# Editing a minibinder against ARL14 effector protein-like

An isoleucine on a helix near the N-terminus stands out in this site on ARL14 effector protein-like, from Hydra vulgaris. With its leucine neighbours it offers a nonpolar patch to a 66-residue minibinder. All structures and binding effects described here are computed, and none has been measured.

Target sequence: MNKILCTVGILSNDQSHKMVYTKSIGLKDLSSYSEKDRNLLLWRSGLSILNVNVKICLHHEQILLNRFANSQKNCIDPFKKHTTNINGGLREIDIQLAKDMCSIGIKTTPGFKMCPSCRKELVKK

Starting binder: PSEDEIIEMQFKIPREMVKRLGLSLEETKRAIIISERKKQEAKSQITKNFYYILAVFLAARANSLQ

Predicted structure:
């Protein structure tokens, strides 16, 4: 079958993506997004190394752009000190903080969340 | 076979190839470039789709290895 595929959907094993494999609903070329949104889509999907056309369906656009931060309900625990999930007092990691964290070896992406304790510990670095 | 079964087979072969090869990060990066080139050069859409899907699974592997 010669179907146009959502690139993120290729990696998904989620039942919610079956329609993406068989329909071209809401597919956009990555080039149609602003530079900021292209970078976020690639960062959050893990596909930044690809040089061929990346196509994003409306479903994954919502997940990776509009709803990404809201879906992050727990501290990412960057120092691996929490014994249970921490869901209170969370602050979103913005783009610049995510870049700074990655530069010191902490793998993250904009829209993830941290509790105040982890944020305070991060400032000491 | 059903349309869903055909689509599943199209993903299974390249996914298993990447898993079984156990490529290093540098080998994976080279394989991505080769797969993208073969996709561009391929004459049939079936072959283009195979190399496209392969490149996507290789890119995911490279991300996991970084």
């Amino acid at each position: 079958m010669n179907k146009i595929l959502c690139t993120v959907g290729i990696l998904s094993n989620d039942q919610s993506h079956k329609m993406v494999y068989t329909k071209s609903i809401g597919l956009k070329d990555l080039s149609s997004y602003s530079e900021k949104d292209r970078n976020l889509l690639l960062w959050r999907s893990g596909l930044s190394i690809l040089n061929v056309n990346v196509k994003i369906c409306l479903h994954h656009e919502q997940i990776l752009l509009n709803r990404f931060a809201n879906s992050q309900k727990n501290c990412i625990d960057p120092f691996k000190k929490h014994t249970t999930n921490i869901n209170g007092g969370l602050r979103e990691i913005d783009i610049q903080l995510a870049k700074d964290m990655c530069s010191i070896g902490i793998k993250t992406t904009p829209g993830f969340k941290m509790c105040p304790s982890c944020r305070k510990e991060l400032v000491k670095k | 076979p059903s349309e869903d079964e055909i689509i599943e087979m199209q993903f299974k072969i390249p996914r298993e190839m990447v898993k079984r090869l156990g490529l290093s990060l540098e080998e994976t990066k080279r394989a991505i470039i080769i797969s993208e080139r073969k996709k561009q050069e391929a004459k049939s859409q079936i072959t283009k789709n195979f190399y496209y899907i392969l490149a996507v699974f290789l890119a995911a592997r490279a991300n996991s290895l970084q």

That isoleucine is target Ile10. At the start, binder helices 1 and 3 meet its patch, while helices 2 and 3 lie against a target loop around Ile49 to Val52. Each trial edits the baseline, meaning the best binder so far, and is compared with it.

## Trial 1

What does A62K do on helix 3, where binder Ala62 only grazes target Ile49?

Result: It is predicted to weaken binding greatly, and the baseline stays. The complex cannot be modelled with confidence, so poor room for a long, charged side chain near Ile49 is only a guess.

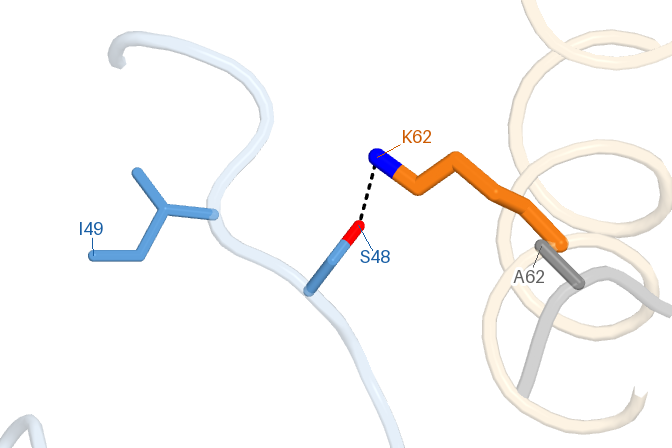
A62K near target Ser48 and Ile49, with the old side chain gray, the new one orange and target residues blue. Dashes in these pictures mark polar contacts in a single prediction; the discussion ignores those that don't recur across predictions.

## Trial 2

On binder helix 3, Gln45 brushes target Asn2, while Asn63 rests on target Gly46 and hydrogen-bonds through its own backbone to target Lys107. How does Q45D + N63S fare?

Result: The pair is predicted to weaken binding sharply and is dropped. No reliable bound arrangement emerges, and neither edit can be singled out.

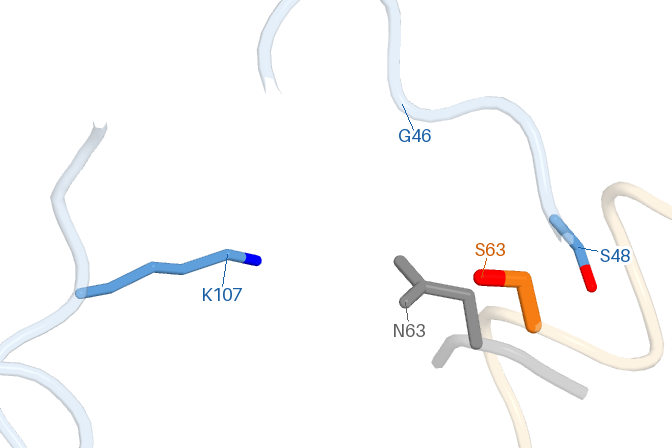
N63S with target Gly46, Ser48 and Lys107.

## Trial 3

What follows from E8D + F11I on helix 1, where binder Glu8 has no lasting target contact and binder Phe11 lies against target Leu5 and Ile10?

Result: This is predicted to strengthen binding, and both edits enter the baseline. Asp8 forms a salt bridge with target Lys18, and Ile11 keeps the Ile10 contact. Target Leu5 now meets binder Ile7 and loses binder Ile53. The charge pairing, the repacking or both may be responsible.

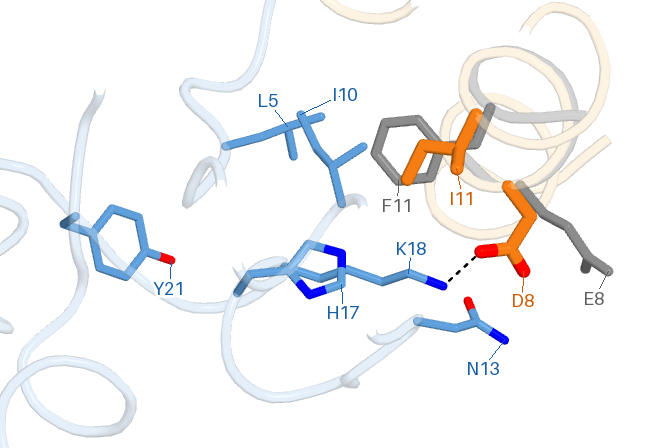
E8D + F11I with target Leu5, Ile10, Lys18 and nearby residues.

## Trial 4

The binder ends in a loop at Gln66, which makes marginal contact with target Lys107. What is the effect of Q66W?

Result: Binding is predicted to weaken greatly, so glutamine stays. Trp66 settles on target Ile49, and binder Asn63 gains packing there and hydrogen bonds to target Ser48 and the Gly46 backbone. These added contacts do not explain the loss.

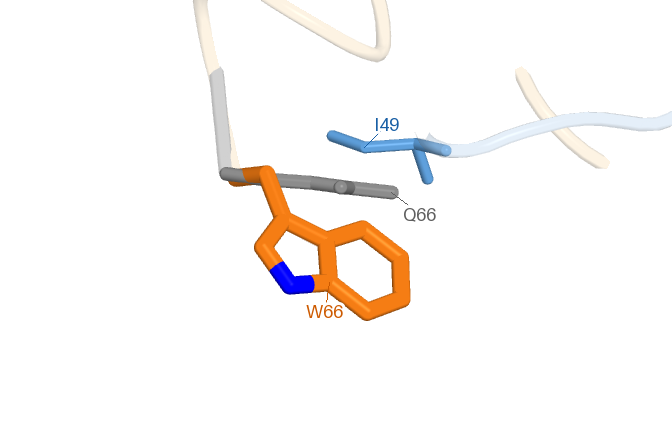
Q66W beside target Ile49, with the old binder laid onto the new pose.

## Trial 5

Binder Ile32 on helix 2 contacts target Ile49, and binder Ala59 on helix 3 contacts target Leu50. What does I32L + A59L change?

Result: Together they are predicted to weaken binding severely, and neither is kept. Leu32 only skims target Val52, while Leu59 presses against Leu50 and Val52. Lost packing at 32 or extra bulk at 59 could be the cause.

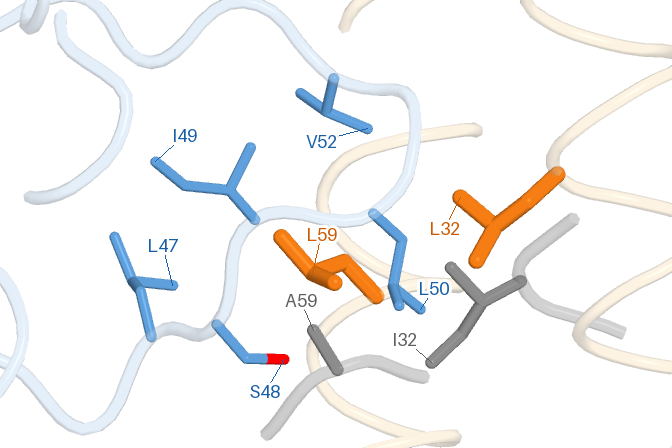
I32L + A59L with target Ile49, Leu50, Val52 and their neighbours.

## Trial 6

What happens when A59N alone replaces the binder methyl group that sits against target Leu50?

Result: The edit is predicted to weaken binding greatly and is discarded. Asn59 still meets Leu50. Its larger, polar amide probably gives up contact with water there without gaining a hydrogen bond to the target.

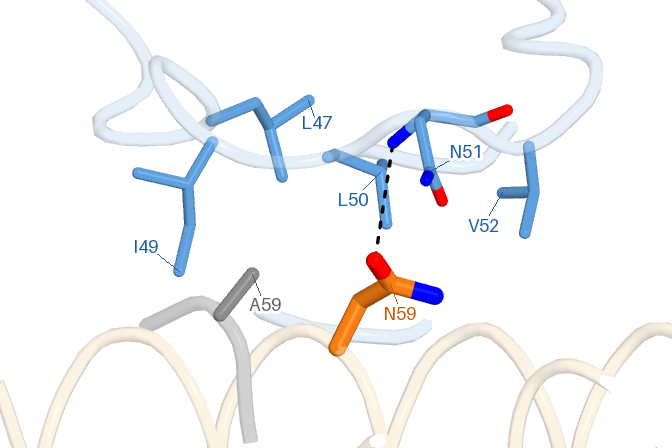
A59N among target Leu47, Ile49, Leu50, Asn51 and Val52.

## Trial 7

Binder Tyr52 on helix 3 lies against target Ile10 and Val52 and hydrogen-bonds to target Thr7 and the Asn53 backbone. How does Y52Q compare?

Result: It is predicted to weaken binding, and tyrosine remains. Gln52 makes only glancing contact with target Thr7, Val52, Asn53 and Val54. A flexible amide seems a poor substitute for a rigid ring that spans the target's helix and loop.

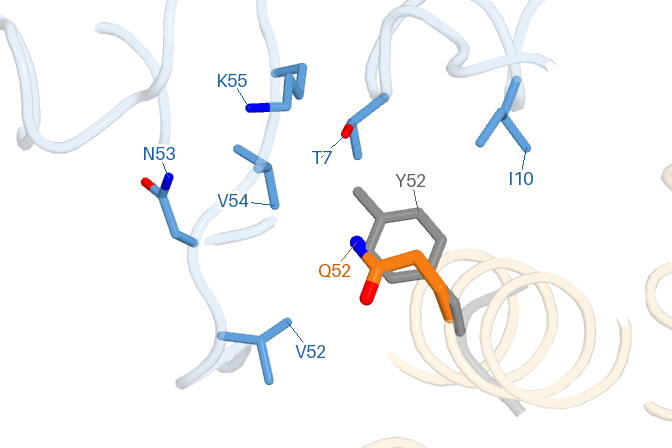
Y52Q with target Thr7, Ile10 and Val52 through Lys55.

## Trial 8

On binder helix 3, Phe57 covers target Ile10 and Leu11, while Asn63 meets target Gly46 and, through its backbone, Lys107. What comes of F57Y + N63D?

Result: Binding is predicted to weaken sharply, leaving the baseline unchanged. Tyr57 keeps its packing and hydrogen-bonds to the Ile10 backbone, while Asp63 shifts to target Ser48. Binder Gln10 gains a hydrogen bond to the target Met1 backbone, and binder Ile32 reaches target Leu50. Partly burying the new hydroxyl or charge may cost more than these contacts return.

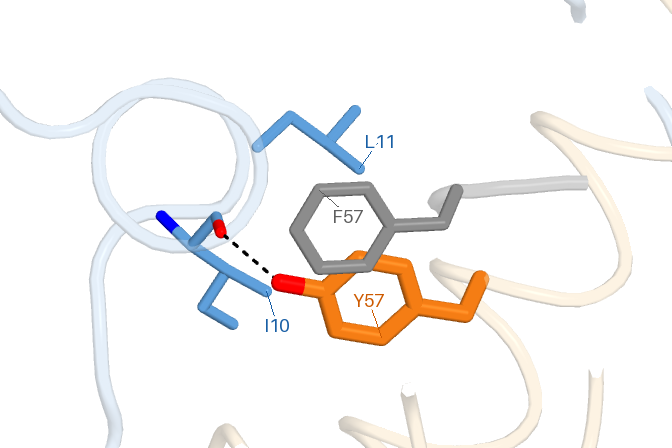
F57Y with target Ile10 and Leu11.

## Trial 9

Binder Glu36 on helix 2 lies along target Asn51 and Val52, hydrogen-bonding to both backbones and to the Asn51 side chain. What does E36N do?

Result: The edit is predicted to weaken binding greatly and is not kept. Asn36 loses those bonds and scarcely reaches Val52. Glutamate's length and carboxylate, a good acceptor for backbone NH groups, probably both help hold this loop.

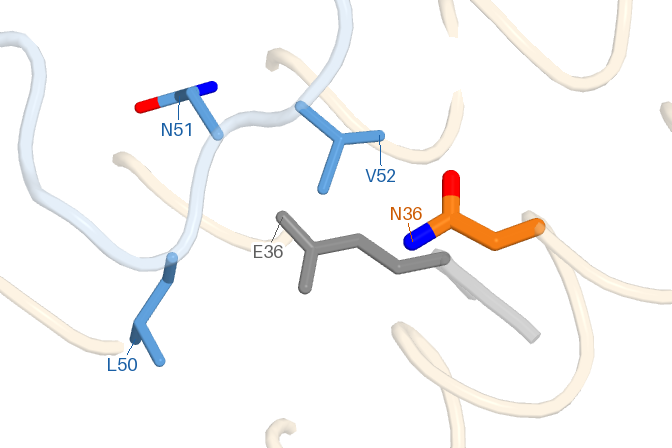
E36N with target Leu50, Asn51 and Val52.

## Trial 10

Binder Ile32 rests on target Ile49. What happens when I32F puts an aromatic ring at this helix 2 position?

Result: It is predicted to strengthen binding and joins E8D + F11I in the baseline. Phe32 spreads across target Leu50, Asn51 and Val52. Binder Ala59 trades Leu50 for Val52, and binder Ala62 now meets target Ile49 and Leu50. The broad ring likely seats the loop better against both helices.

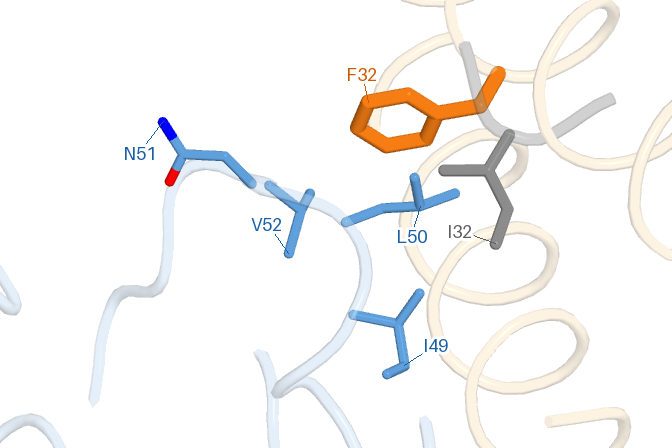
I32F with target Ile49 through Val52.

## Trial 11

In this baseline, binder Asp8 on helix 1 has no persistent target partner, and binder Ile53 on helix 3 touches target Ile10. How does D8G + I53V turn out?

Result: The pair is predicted to weaken binding severely and is dropped. Gly8 also lacks a partner, and Val53 still touches Ile10. Binder Asn49, Ala60 and Ala62 lose target Met1, Leu11 and Ile49, respectively. Glycine may loosen helix 1, or the smaller valine may let helix 3 shift.

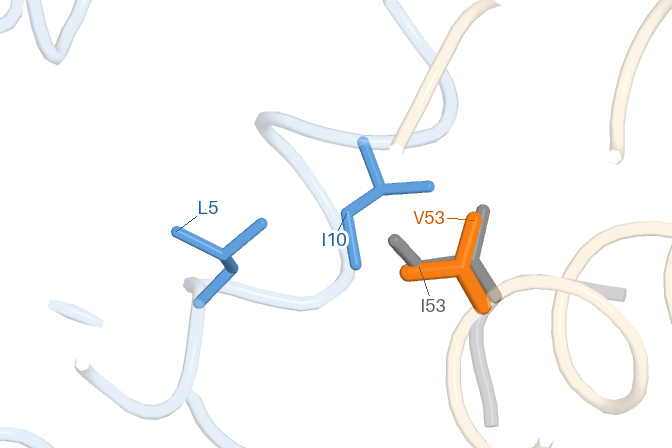
I53V with target Leu5 and Ile10.

## Trial 12

What does R15P do on helix 1, where binder Arg15 is only just in reach of target Asn13?

Result: Binding is predicted to weaken greatly, so arginine stays. Pro15 has no stable target contact. Binder Ala59 regains target Leu50, but binder Ile11, Phe32 and Asn49 lose target Leu5, Asn51 and Met1, respectively. Proline lacks the backbone NH used in helical hydrogen bonds, so it may distort the scaffold.

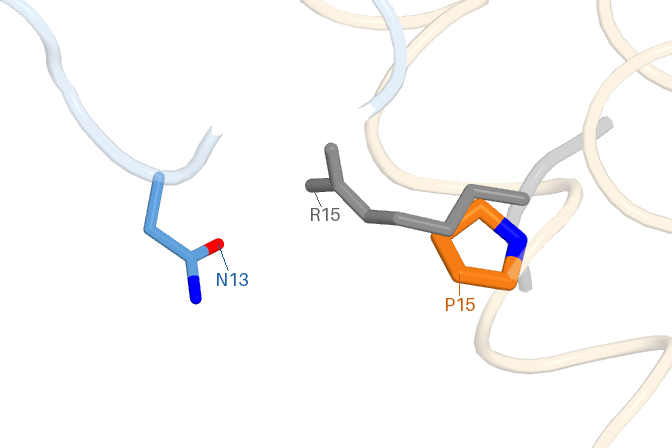
R15P near target Asn13.

## Trial 13

Binder Phe32 covers target Leu50 through Val52. Binder Tyr52 contacts target Ile10 and Asn53, with hydrogen bonds to Thr7 and the Asn53 backbone. What follows from F32T + Y52Q?

Result: This is predicted to weaken binding sharply, and the baseline holds. Thr32 retains only Leu50, while Gln52 keeps Thr7 and Ile10 but loses Asn53. The binder Ala55 backbone bonds to target Asn51, yet binder Ile11, Ala59 and Ala62 lose packing. Y52Q cost less alone, suggesting that Thr32 adds to the damage, although the baseline then was different.

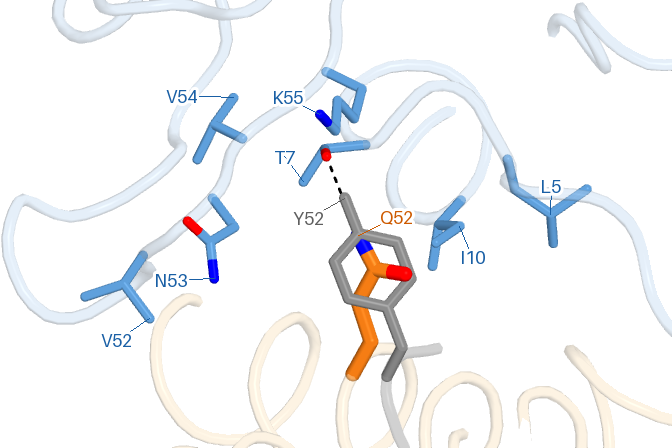
Y52Q with target Thr7, Ile10, Asn53 and surrounding residues.

## Trial 14

Binder Val56 on helix 3 sits against target Thr7 and Leu11, and binder Gln66 now rests on target Ile49. What is the effect of V56A + Q66R?

Result: The edits are predicted to weaken binding greatly and are set aside. Ala56 hardly reaches the target, while Arg66 keeps Ile49 and hydrogen-bonds to target Ser48. Binder Tyr52 exchanges target Asn53 for Leu5. A gap at 56 is a plausible cause, but arginine may contribute.

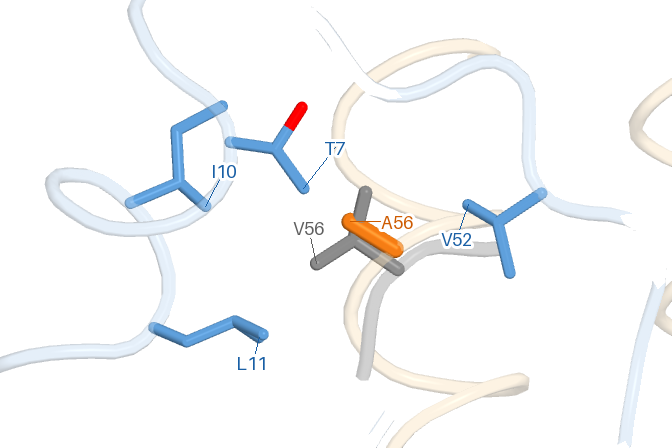
V56A with target Thr7, Ile10, Leu11 and Val52.

## Trial 15

On binder helix 3, Gln45 leans on target Asn2, and Asn49 hydrogen-bonds to the target Met1 backbone. How does Q45T + N49Q fare?

Result: It is predicted to leave binding about the same and is not adopted. Thr45 still meets Asn2, Gln49 bonds to the target Lys3 backbone instead, and binder Tyr52 adds target Val52. The target's N-terminal stretch appears to accept alternative polar partners.

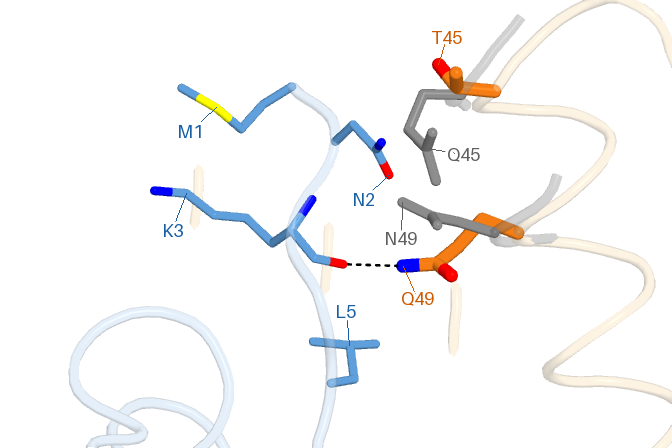
Q45T + N49Q with target Met1, Asn2, Lys3 and Leu5.

## Trial 16

Binder Asn63 now lies against target Gly46 and Ile49 and hydrogen-bonds to the backbone and side chain of target Ser48. What does N63I change?

Result: Binding is predicted to weaken severely, and asparagine is retained. Ile63 touches Ser48 without hydrogen bonds, and binder Phe32, Ala59 and Ala60 lose target Asn51, Val52 and Leu11, respectively. The amide probably helps position the loop in a way that a hydrocarbon cannot.

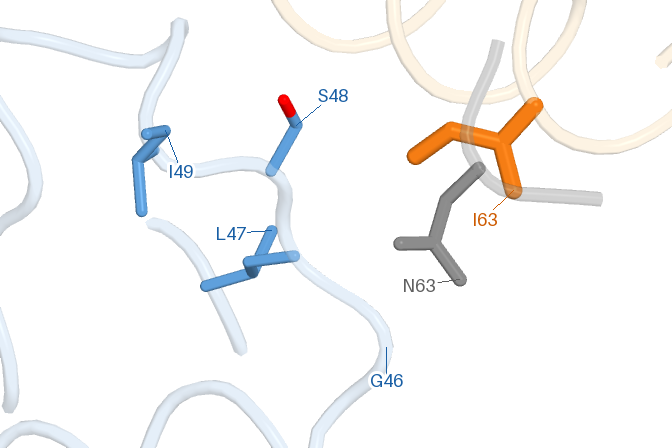
N63I with target Gly46 through Ile49.

## Trial 17

What comes of Y52F + A59R, given that binder Tyr52 links target Thr7, Ile10 and Asn53, and binder Ala59 touches target Val52?

Result: The pair is predicted to weaken binding greatly and is discarded, with no dependable model of the complex. Removing the tyrosine hydroxyl or placing a bulky charge beside Val52 could each be costly, but their effects cannot be separated.

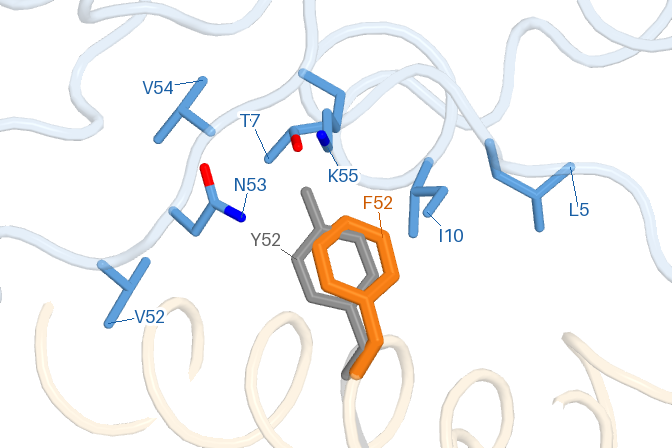
Y52F with target Thr7, Ile10, Asn53 and nearby residues.

## Trial 18

Binder Phe57 contacts target Ile10 and Leu11, and binder Ala62 contacts target Ile49 and Leu50. How does F57L + A62M compare?

Result: It is predicted to weaken binding sharply, so neither edit carries forward. Leu57 keeps only Ile10, and Met62 only Leu50. Binder Ile7 and Ile11 leave target Leu5, and binder Phe32 leaves target Asn51. Ile7 moves to target Tyr21, while binder Arg15 bonds to the target backbone at Ile10 and Ser12. The altered shapes may push the binder into a poorer fit.

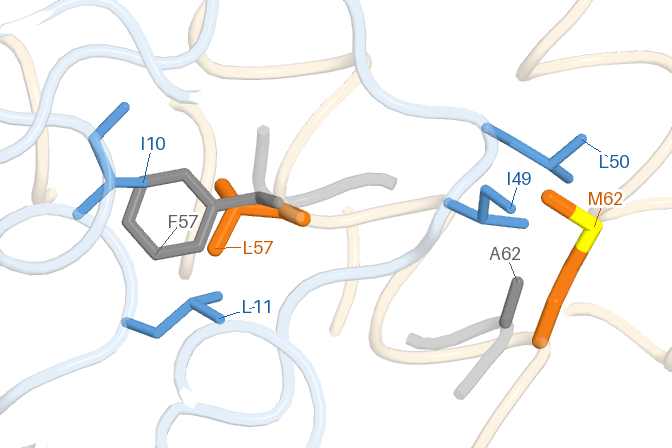
F57L + A62M with target Ile10, Leu11, Ile49 and Leu50.

## Trial 19

On binder helix 3, Asn49 hydrogen-bonds to the target Met1 backbone, and Ala60 touches target Leu11. What does N49H + A60K do?

Result: The combination is predicted to weaken binding and is dropped. His49 keeps the Met1 bond and adds target Asn2. Lys60 keeps Leu11, reaches target Gly46 and bonds to the target Ser45 backbone. The contacts alone do not account for the decline.

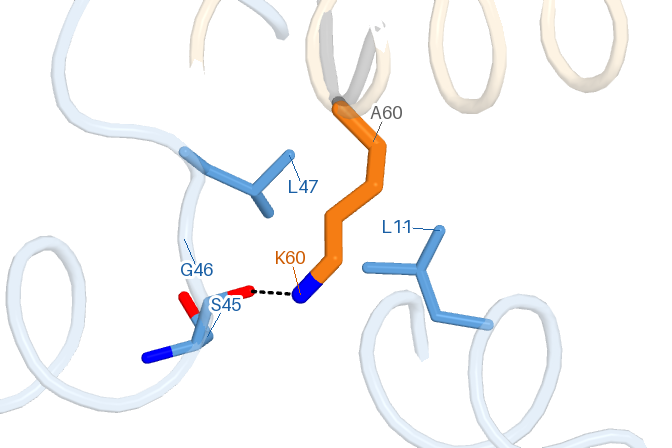
A60K with target Leu11, Ser45, Gly46 and Leu47.

## The resulting design

The best design carries E8D + F11I + I32F and is predicted to bind far more strongly than the starting binder, with a confidently modelled interface.

Final binder: PSEDEIIDMQIKIPREMVKRLGLSLEETKRAFIISERKKQEAKSQITKNFYYILAVFLAARANSLQ

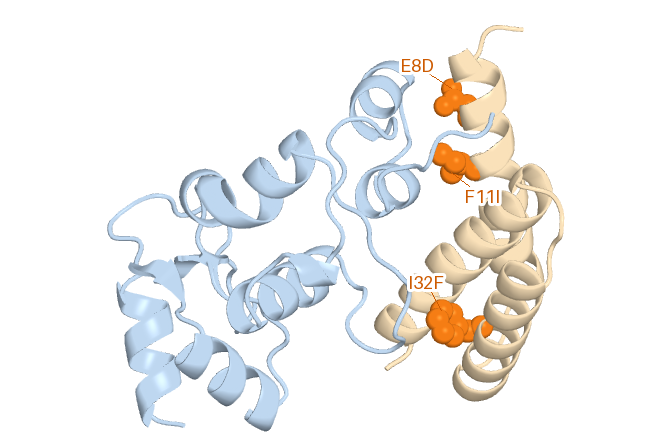
The final complex, with the target pale blue, the binder pale orange and side chains that differ from the start as orange spheres.

## What does this target want from a binder?

Along the target loop from Gly46 to Asn53, the predictions favor a broad aromatic ring at binder position 32, a long hydrogen-bond acceptor like glutamate at 36 and an asparagine amide at 63. They favor tyrosine at binder position 52 to join that loop to target Thr7 and Ile10, and small alanines at binder positions 59 and 62. Single edits support each of these choices.

Over target Leu5, Ile10 and Leu11, the favored surface is nonpolar, made of binder Ile7, Ile11, Ile53, Val56, Phe57 and Ala60. This evidence is less direct, coming from contacts and paired edits. Binder Asp8 has no isolated benefit, and its salt bridge is absent from the final model. Binder positions 45 and 49 appear to allow some polar alternatives.

The predictions argue against larger or polar side chains at binder positions 59 and 62, proline at 15 in helix 1, tryptophan at 66, and giving up the hydrogen bonds at 36, 52 and 63. They favor a close fit to both the target's helix and its loop, which added contacts alone do not ensure.